# Editing a minibinder against KdsC

The target was the bacterial enzyme 3-deoxy-D-manno-octulosonate 8-phosphate phosphatase, KdsC. Its binding site comprised a β-strand and the neighbouring helices and loops.

Target sequence: MQNRIEKAKKIKVLILDVDGVLTDGKLFFDEQGKEYKSFNVQDGLGIKLLQKAGIQVAVISGRASKPVALRMEMLGINLVYLGQADKGHAFKEIITKVGCTPEQAAHVGDDLIDLPVLIQVGLAVAVRNASEFILPYVDWQTQLVGGQGAVREVCDFILQAQGKMDGLVETYKKI

Starting minibinder, 76 residues: GPNDEVLRTANFDANDPQDRRDLVEFLEAMKIIVGAPDAEYNLDEPSFEIQGEDKYVVARLSGGIWTVKLYRRRHQ

Backbone model:
Amino acid sequence: MQNRIEKAKKIKVLILDVDGVLTDGKLFFDEQGKEYKSFNVQDGLGIKLLQKAGIQVAVISGRASKPVALRMEMLGINLVYLGQADKGHAFKEIITKVGCTPEQAAHVGDDLIDLPVLIQVGLAVAVRNASEFILPYVDWQTQLVGGQGAVREVCDFILQAQGKMDGLVETYKKI
Amino acid sequence: GPNDEVLRTANFDANDPQDRRDLVEFLEAMKIIVGAPDAEYNLDEPSFEIQGEDKYVVARLSGGIWTVKLYRRRHQ
Repeated sequence: MQNRIEKAKKIKVLILDVDGVLTDGKLFFDEQGKEYKSFNVQDGLGIKLLQKAGIQVAVISGRASKPVALRMEMLGINLVYLGQADKGHAFKEIITKVGCTPEQAAHVGDDLIDLPVLIQVGLAVAVRNASEFILPYVDWQTQLVGGQGAVREVCDFILQAQGKMDGLVETYKKI
Repeated sequence: GPNDEVLRTANFDANDPQDRRDLVEFLEAMKIIVGAPDAEYNLDEPSFEIQGEDKYVVARLSGGIWTVKLYRRRHQ
């Protein structure tokens, strides 16, 4: 409790995986091998709220594809590393560009390939559908599944811990 | 220029048929993003660029890997 809230207060960048985190982890291809992805709109708003509050959002993925490129553009995410065999290298570039320490980063992951980042960040999070083998290395596991609001859950937690959610809600109540 | 901000980096294995299909689709998205939907490029060349007004793409083949970077132009 004190640990998780205190860690969230320090966060300057939220670093997200794509498959299994922003999506539900299903692969969808047509017969020509064209890939489709399904993204959650509430996650999208959560990301926009973080950015509005001055918290940067970054993405590291082992794969690159057109749906991801377009989604990153829709969300205005400009710290994007796709097709990364070594997520640890991309992580170092992100914290350098943000100008923060690893303790000031949060990461949401779902599987073993996320461990190089999860073990370094100040706030490590696993989605509900995550591999059980990463759970010893995270600070918390979300109640919601990747692609079904898990990222929104993390966004809301960070905003609440930093005391920024109430002000954002007030901006939406205006008629 | 050499001080322009890299917004996105994507890697594709040039010898993987799926990655080659993904590369083509990704570059079509890049044309839209930089505002150059009619831009042409040649994957038989080991390097090319897609130029837009504020953003541009540099693609380079090295060591069997295509690296595609999206830049934001730094104005003087």

Nothing was measured at the bench: every structure and outcome here was computed.

In the starting model, the binder's first strand paired with the target strand through backbone hydrogen bonds to Val80 and Leu82. The binder's first helix lay against the target stretch from Arg63 to Glu73. Each candidate was built on and compared with the baseline, the best design up to that point.

## The binder's sheet and the target strand

The first candidate carried Ser62Glu, in the binder's third strand, where serine had no lasting contact with the target. The edit loosened the predicted grip and was discarded. Glutamate did not engage the target either, so the contacts offered no explanation.

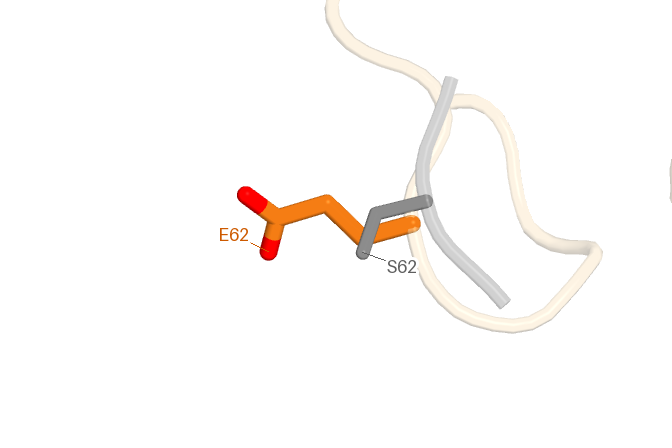
Ser62Glu is shown with the old side chain gray and the new one orange; target residues, blue in close-ups, are too distant to appear here. The close-ups each come from a single predicted structure, whose polar contacts are dashed; the description keeps to bonds found in a majority of the models.

Next came Asn11Lys+Arg72Ser. Binder Asn11, in the first strand, shared a backbone hydrogen bond with target Leu82 and rested against Gly83, while binder Arg72, in the fourth strand, grazed target Asn78. This variant was dropped, as it was predicted to bind worse. Lys11 kept the asparagine's contacts, and Ser72 made no consistent contact. Because the edits came together, neither could be blamed alone.

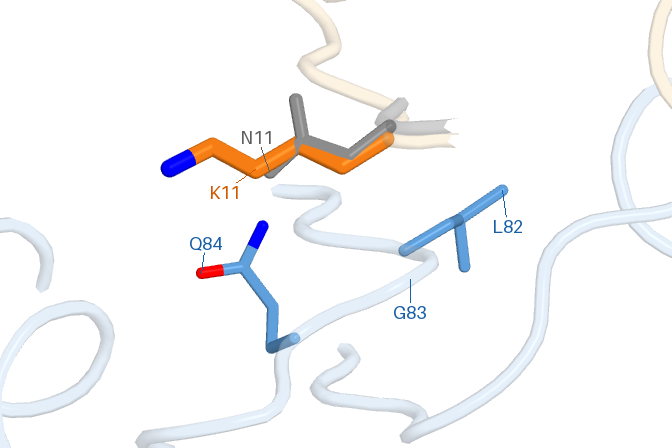
Asn11Lys is shown beside target Leu82, Gly83 and Gln84.

Asn11Glu replaced the same asparagine, next to target Leu82 and Gly83. I called it a loser by a wide margin for predicted binding. The backbone bond survived, but the contact with Gly83 disappeared. Elsewhere, binder Arg8 lost its hydrogen bond to target Asn78, and binder Glu25 stopped packing against target Lys66. A longer, charged side chain may have fitted poorly here and shifted the binder.

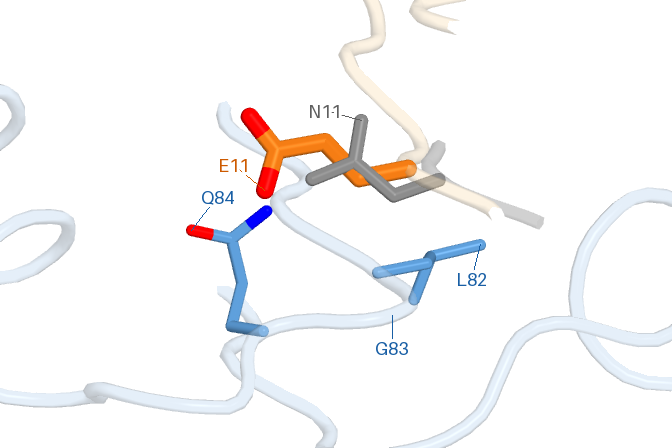
Asn11Glu is shown with target Leu82, Gly83 and Gln84.

## The binder's first helix and N-terminus

Glu25Asp shortened a binder helix residue that lay against target Lys66 and formed a salt bridge with it. According to the prediction, the binder became worse at holding the target, so glutamate stayed. Aspartate still touched Lys66 but made no salt bridge. With the charge unchanged, the loss of one methylene group's reach was the likely cause.

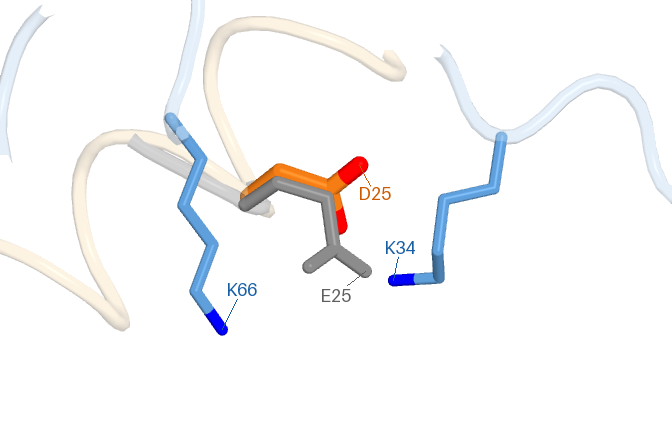
Glu25Asp is shown near target Lys34 and Lys66.

Gly1Ser changed the binder's N-terminal loop residue, which had no stable partner on the target. It came out likely on par with the baseline in binding and was not adopted. Serine found no partner either. The backbone bond between binder Leu7 and target Val80 dropped out of the model at no apparent cost.

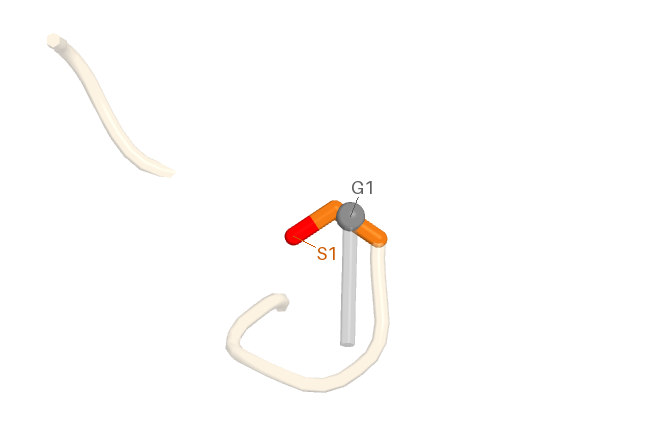
Gly1Ser is shown with no target residue near enough to draw.

Gly1Ser+Val24Ala combined that edit with one in the binder's first helix, where valine also lacked a regular target contact. The pair tightened the predicted grip and became the baseline. Neither new residue engaged the target, leaving the gain unexplained by contacts. Since Gly1Ser alone had been neutral, the comparison pointed to Val24Ala, by itself or together with the serine.

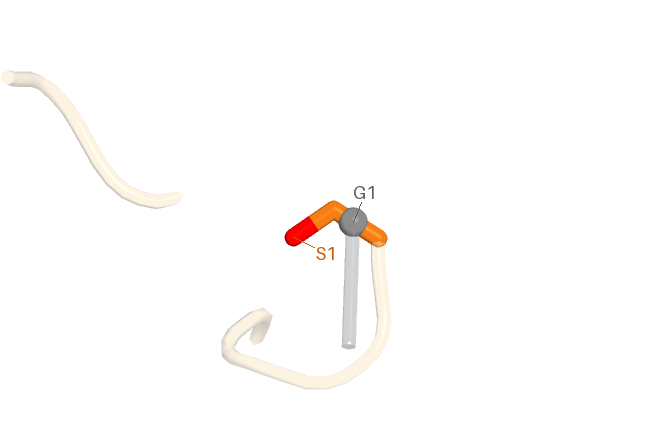
The Gly1Ser edit of Gly1Ser+Val24Ala is shown with no target residue in range.

## Along the paired strands

Asn11Gly removed the binder side chain at the position adjoining target Leu82 and Gly83. The variant was one to drop, with far worse predicted binding. Glycine retained the backbone bond to Leu82 but lost the Gly83 contact. Binder Leu7 also lost its backbone bond to target Val80, and binder Ala10 its packing against target Leu82. Glycine is flexible and a poor strand former, so it may have unsettled the pairing beyond its own position.

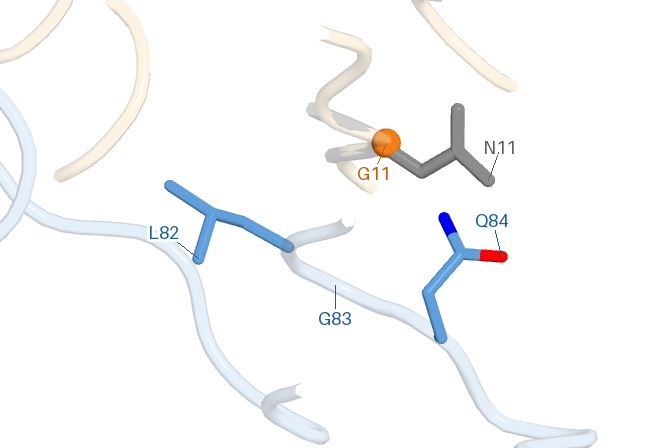
Asn11Gly is shown alongside target Leu82, Gly83 and Gln84.

Leu7Ile altered a binder residue that leaned on target Asn78 and paired with the backbone of Val80. I judged it a winner for predicted binding, and it joined the baseline. Isoleucine made the same contacts. Its β-branched side chain favors extended backbones, so it plausibly steadied the strand in the shape needed for pairing.

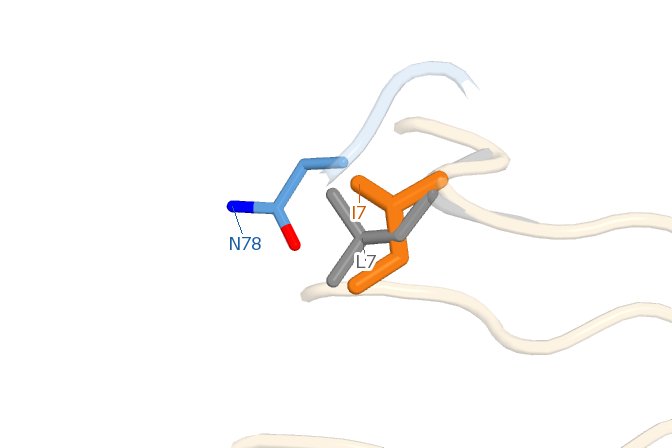
Leu7Ile is shown next to target Asn78.

Asn11Ser put a smaller polar residue in place of the binder asparagine that met target Leu82 and Gly83. The prediction made the binder no better or worse at holding the target, and Asn11 remained. Serine preserved both contacts, while binder Arg8 gained packing against target Glu73. A compact, uncharged side chain that could still reach Gly83 seemed sufficient.

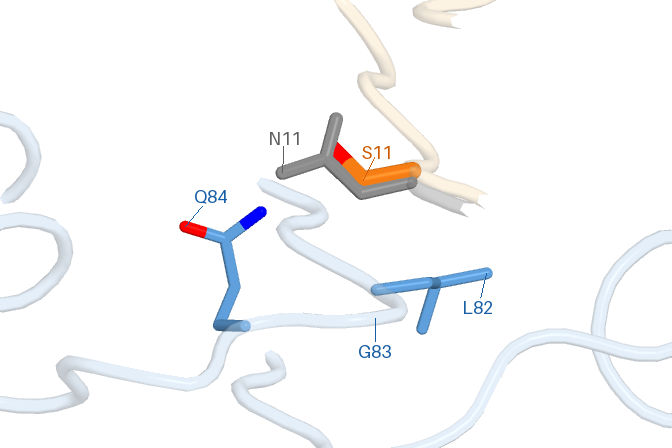
Asn11Ser is shown beside target Leu82, Gly83 and Gln84.

Arg8Met replaced a well-connected residue of the binder's first strand. The arginine lay against target Met72 and Val80, formed a salt bridge with Glu73, and hydrogen-bonded to Asn78 and the backbone of Ile77. The candidate was computed to bind more tightly than the baseline and took its place. Methionine settled against target Ala69, Val80 and Leu82. Binder Ile33 gained contacts with target Ala69 and Leu70, although binder Ala10 lost its contact with target Leu82. A flexible, nonpolar chain probably suited this hydrophobic patch, whereas arginine's polar bonds may not have repaid the cost of shedding water.

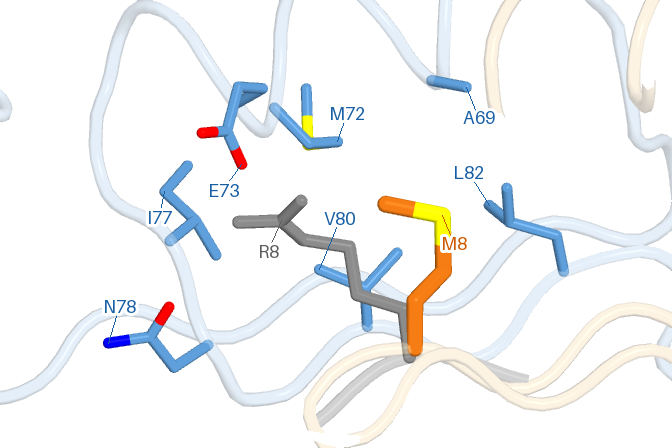
Arg8Met is shown among target Ala69, Met72, Glu73, Ile77, Asn78, Val80 and Leu82.

Val6Ile enlarged a binder strand residue whose backbone hydrogen-bonded to target Lys97. The modelled grip stayed as it was, and valine was retained. Isoleucine made the same bond, and binder Arg72 gained one to target Asn78. A contact made through the backbone presumably had little use for an extra side-chain carbon.

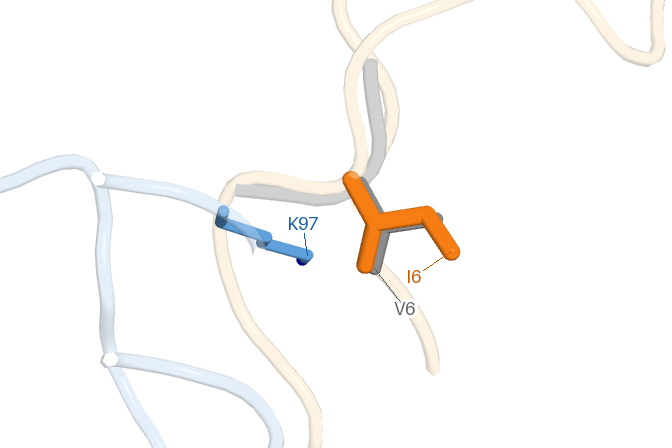
Val6Ile is shown with target Lys97.

Met8His exchanged the binder methionine that sat on target Ala69, Val80 and Leu82. This variant was expected to bind worse and was dropped. Histidine reached Ala69 and Val80 but not Leu82. New packing of binder Thr9 against target Tyr81, and a hydrogen bond from binder Arg72 to target Asn78, did not compensate. The rigid, more polar ring probably matched the hydrophobic patch less well.

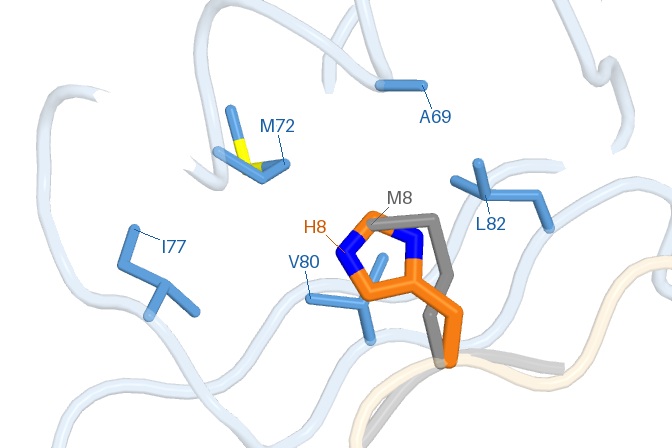
Met8His is shown among target Ala69, Met72, Ile77, Val80 and Leu82.

## The target's loops and Lys66

Glu5Ala+Arg21Leu removed two binder charges. Glu5, in the first strand, brushed target Asn78, and Arg21, in the first helix, rested on target Gly33. I called the pair neutral for predicted binding, and the baseline stood. Ala5 had no persistent contact, Leu21 still met Gly33, and binder Gln18 gained a hydrogen bond to that glycine's backbone. Neither charge appeared essential, though opposing effects could have cancelled.

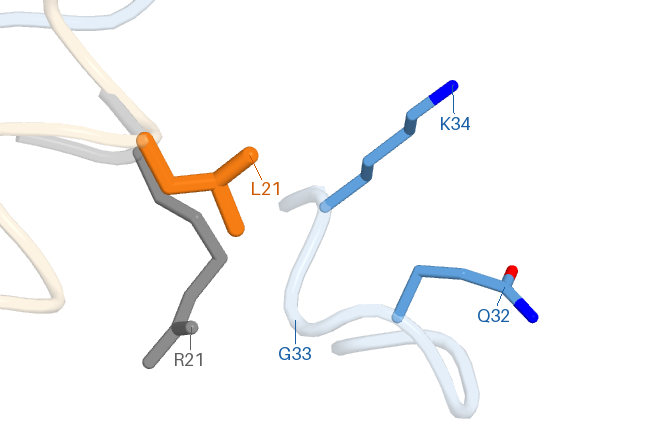
Arg21Leu is shown near target Gln32, Gly33 and Lys34.

Phe12Met swapped out an aromatic residue of the binder's first strand that touched target Ala64. According to the prediction, the binder held the target about as well as before, so the edit was not carried forward. Methionine kept the contact. Binder Ala10 and Asp22 gained packing against target Leu82 and Ala64, respectively, while binder Phe26 lost contact with target Ser65. Either sizeable nonpolar side chain seemed able to cover Ala64.

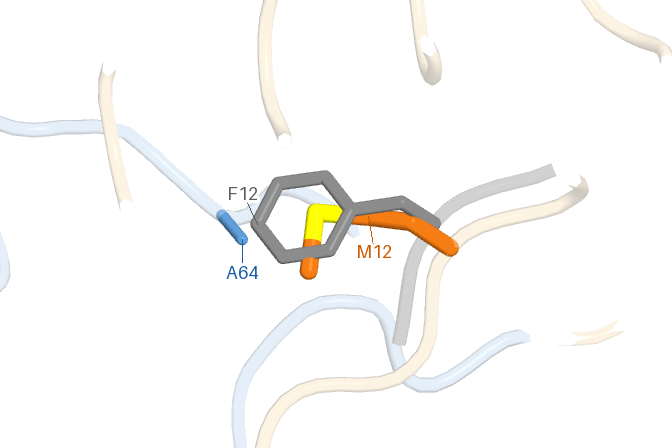
Phe12Met is shown beside target Ala64.

Glu25Val changed the binder glutamate that, in this baseline, lay against target Lys66 without a salt bridge. It came out as a likely looser binder and was set aside. Valine also touched Lys66, so no lost contact explained the result. Like aspartate, it is shorter than glutamate and less suited to a helix, and either trait could have mattered.

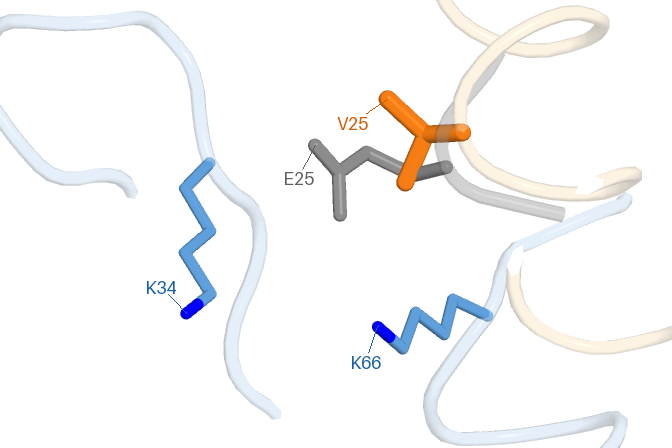
Glu25Val is shown with target Lys34 and Lys66.

Val6Ile+Glu25Gln edited the binder valine bonded to target Lys97 and the glutamate resting on target Lys66. The predicted grip was about the same, and the baseline was kept. Ile6 only skimmed target Asn78 and Lys97, Gln25 lay against target Lys34 and Lys66, and binder Arg72 hydrogen-bonded to target Asn78. As Val6Ile alone had been neutral, length or helix preference probably mattered more than charge at position 25.

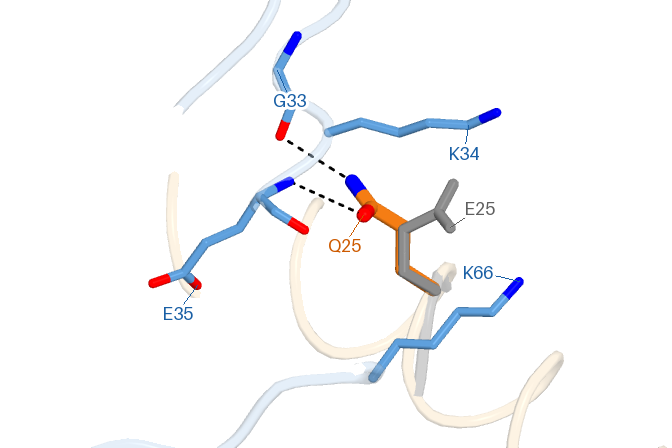
Glu25Gln is shown near target Gly33, Lys34, Glu35 and Lys66.

## The whole interface

The best design carried Gly1Ser+Leu7Ile+Arg8Met+Val24Ala. It was predicted to bind far better than the starting minibinder, and its interface was modelled with confidence.

Final sequence: SPNDEVIMTANFDANDPQDRRDLAEFLEAMKIIVGAPDAEYNLDEPSFEIQGEDKYVVARLSGGIWTVKLYRRRHQ

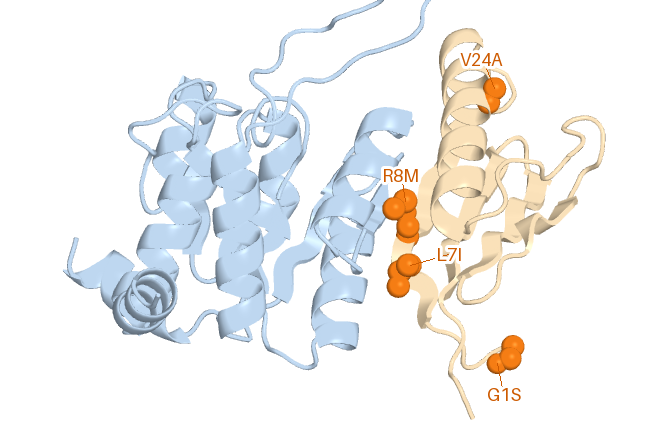
The final complex is shown with the target pale blue, the binder pale orange and the side chains that differ from the start as orange spheres.

The predictions favored a binder strand paired with target Val80 and Leu82 through the backbones of binder positions 7, 9 and 11. Along it, they preferred β-branched isoleucine at 7, flexible nonpolar methionine at 8, and a small, neutral polar residue such as asparagine or serine at 11. Position 6 accepted valine or isoleucine, and position 12 phenylalanine or methionine.

On the binder's helix, they favored a long polar side chain, glutamate or glutamine, at position 25 beside target Lys66. Nonpolar binder residues Phe26, Ala29, Ile32 and Ile33 covered the target around Ala69 and Leu70, while binder Asp22 and Lys55 formed salt bridges with target Arg63 and Glu73, respectively. Those nonpolar and salt-bridging positions were never edited, so their preferences remained untested. The choices to avoid, by these predictions, were glycine or glutamate at binder position 11, arginine or histidine at 8, aspartate or valine at 25 and, for no evident reason, glutamate at 62.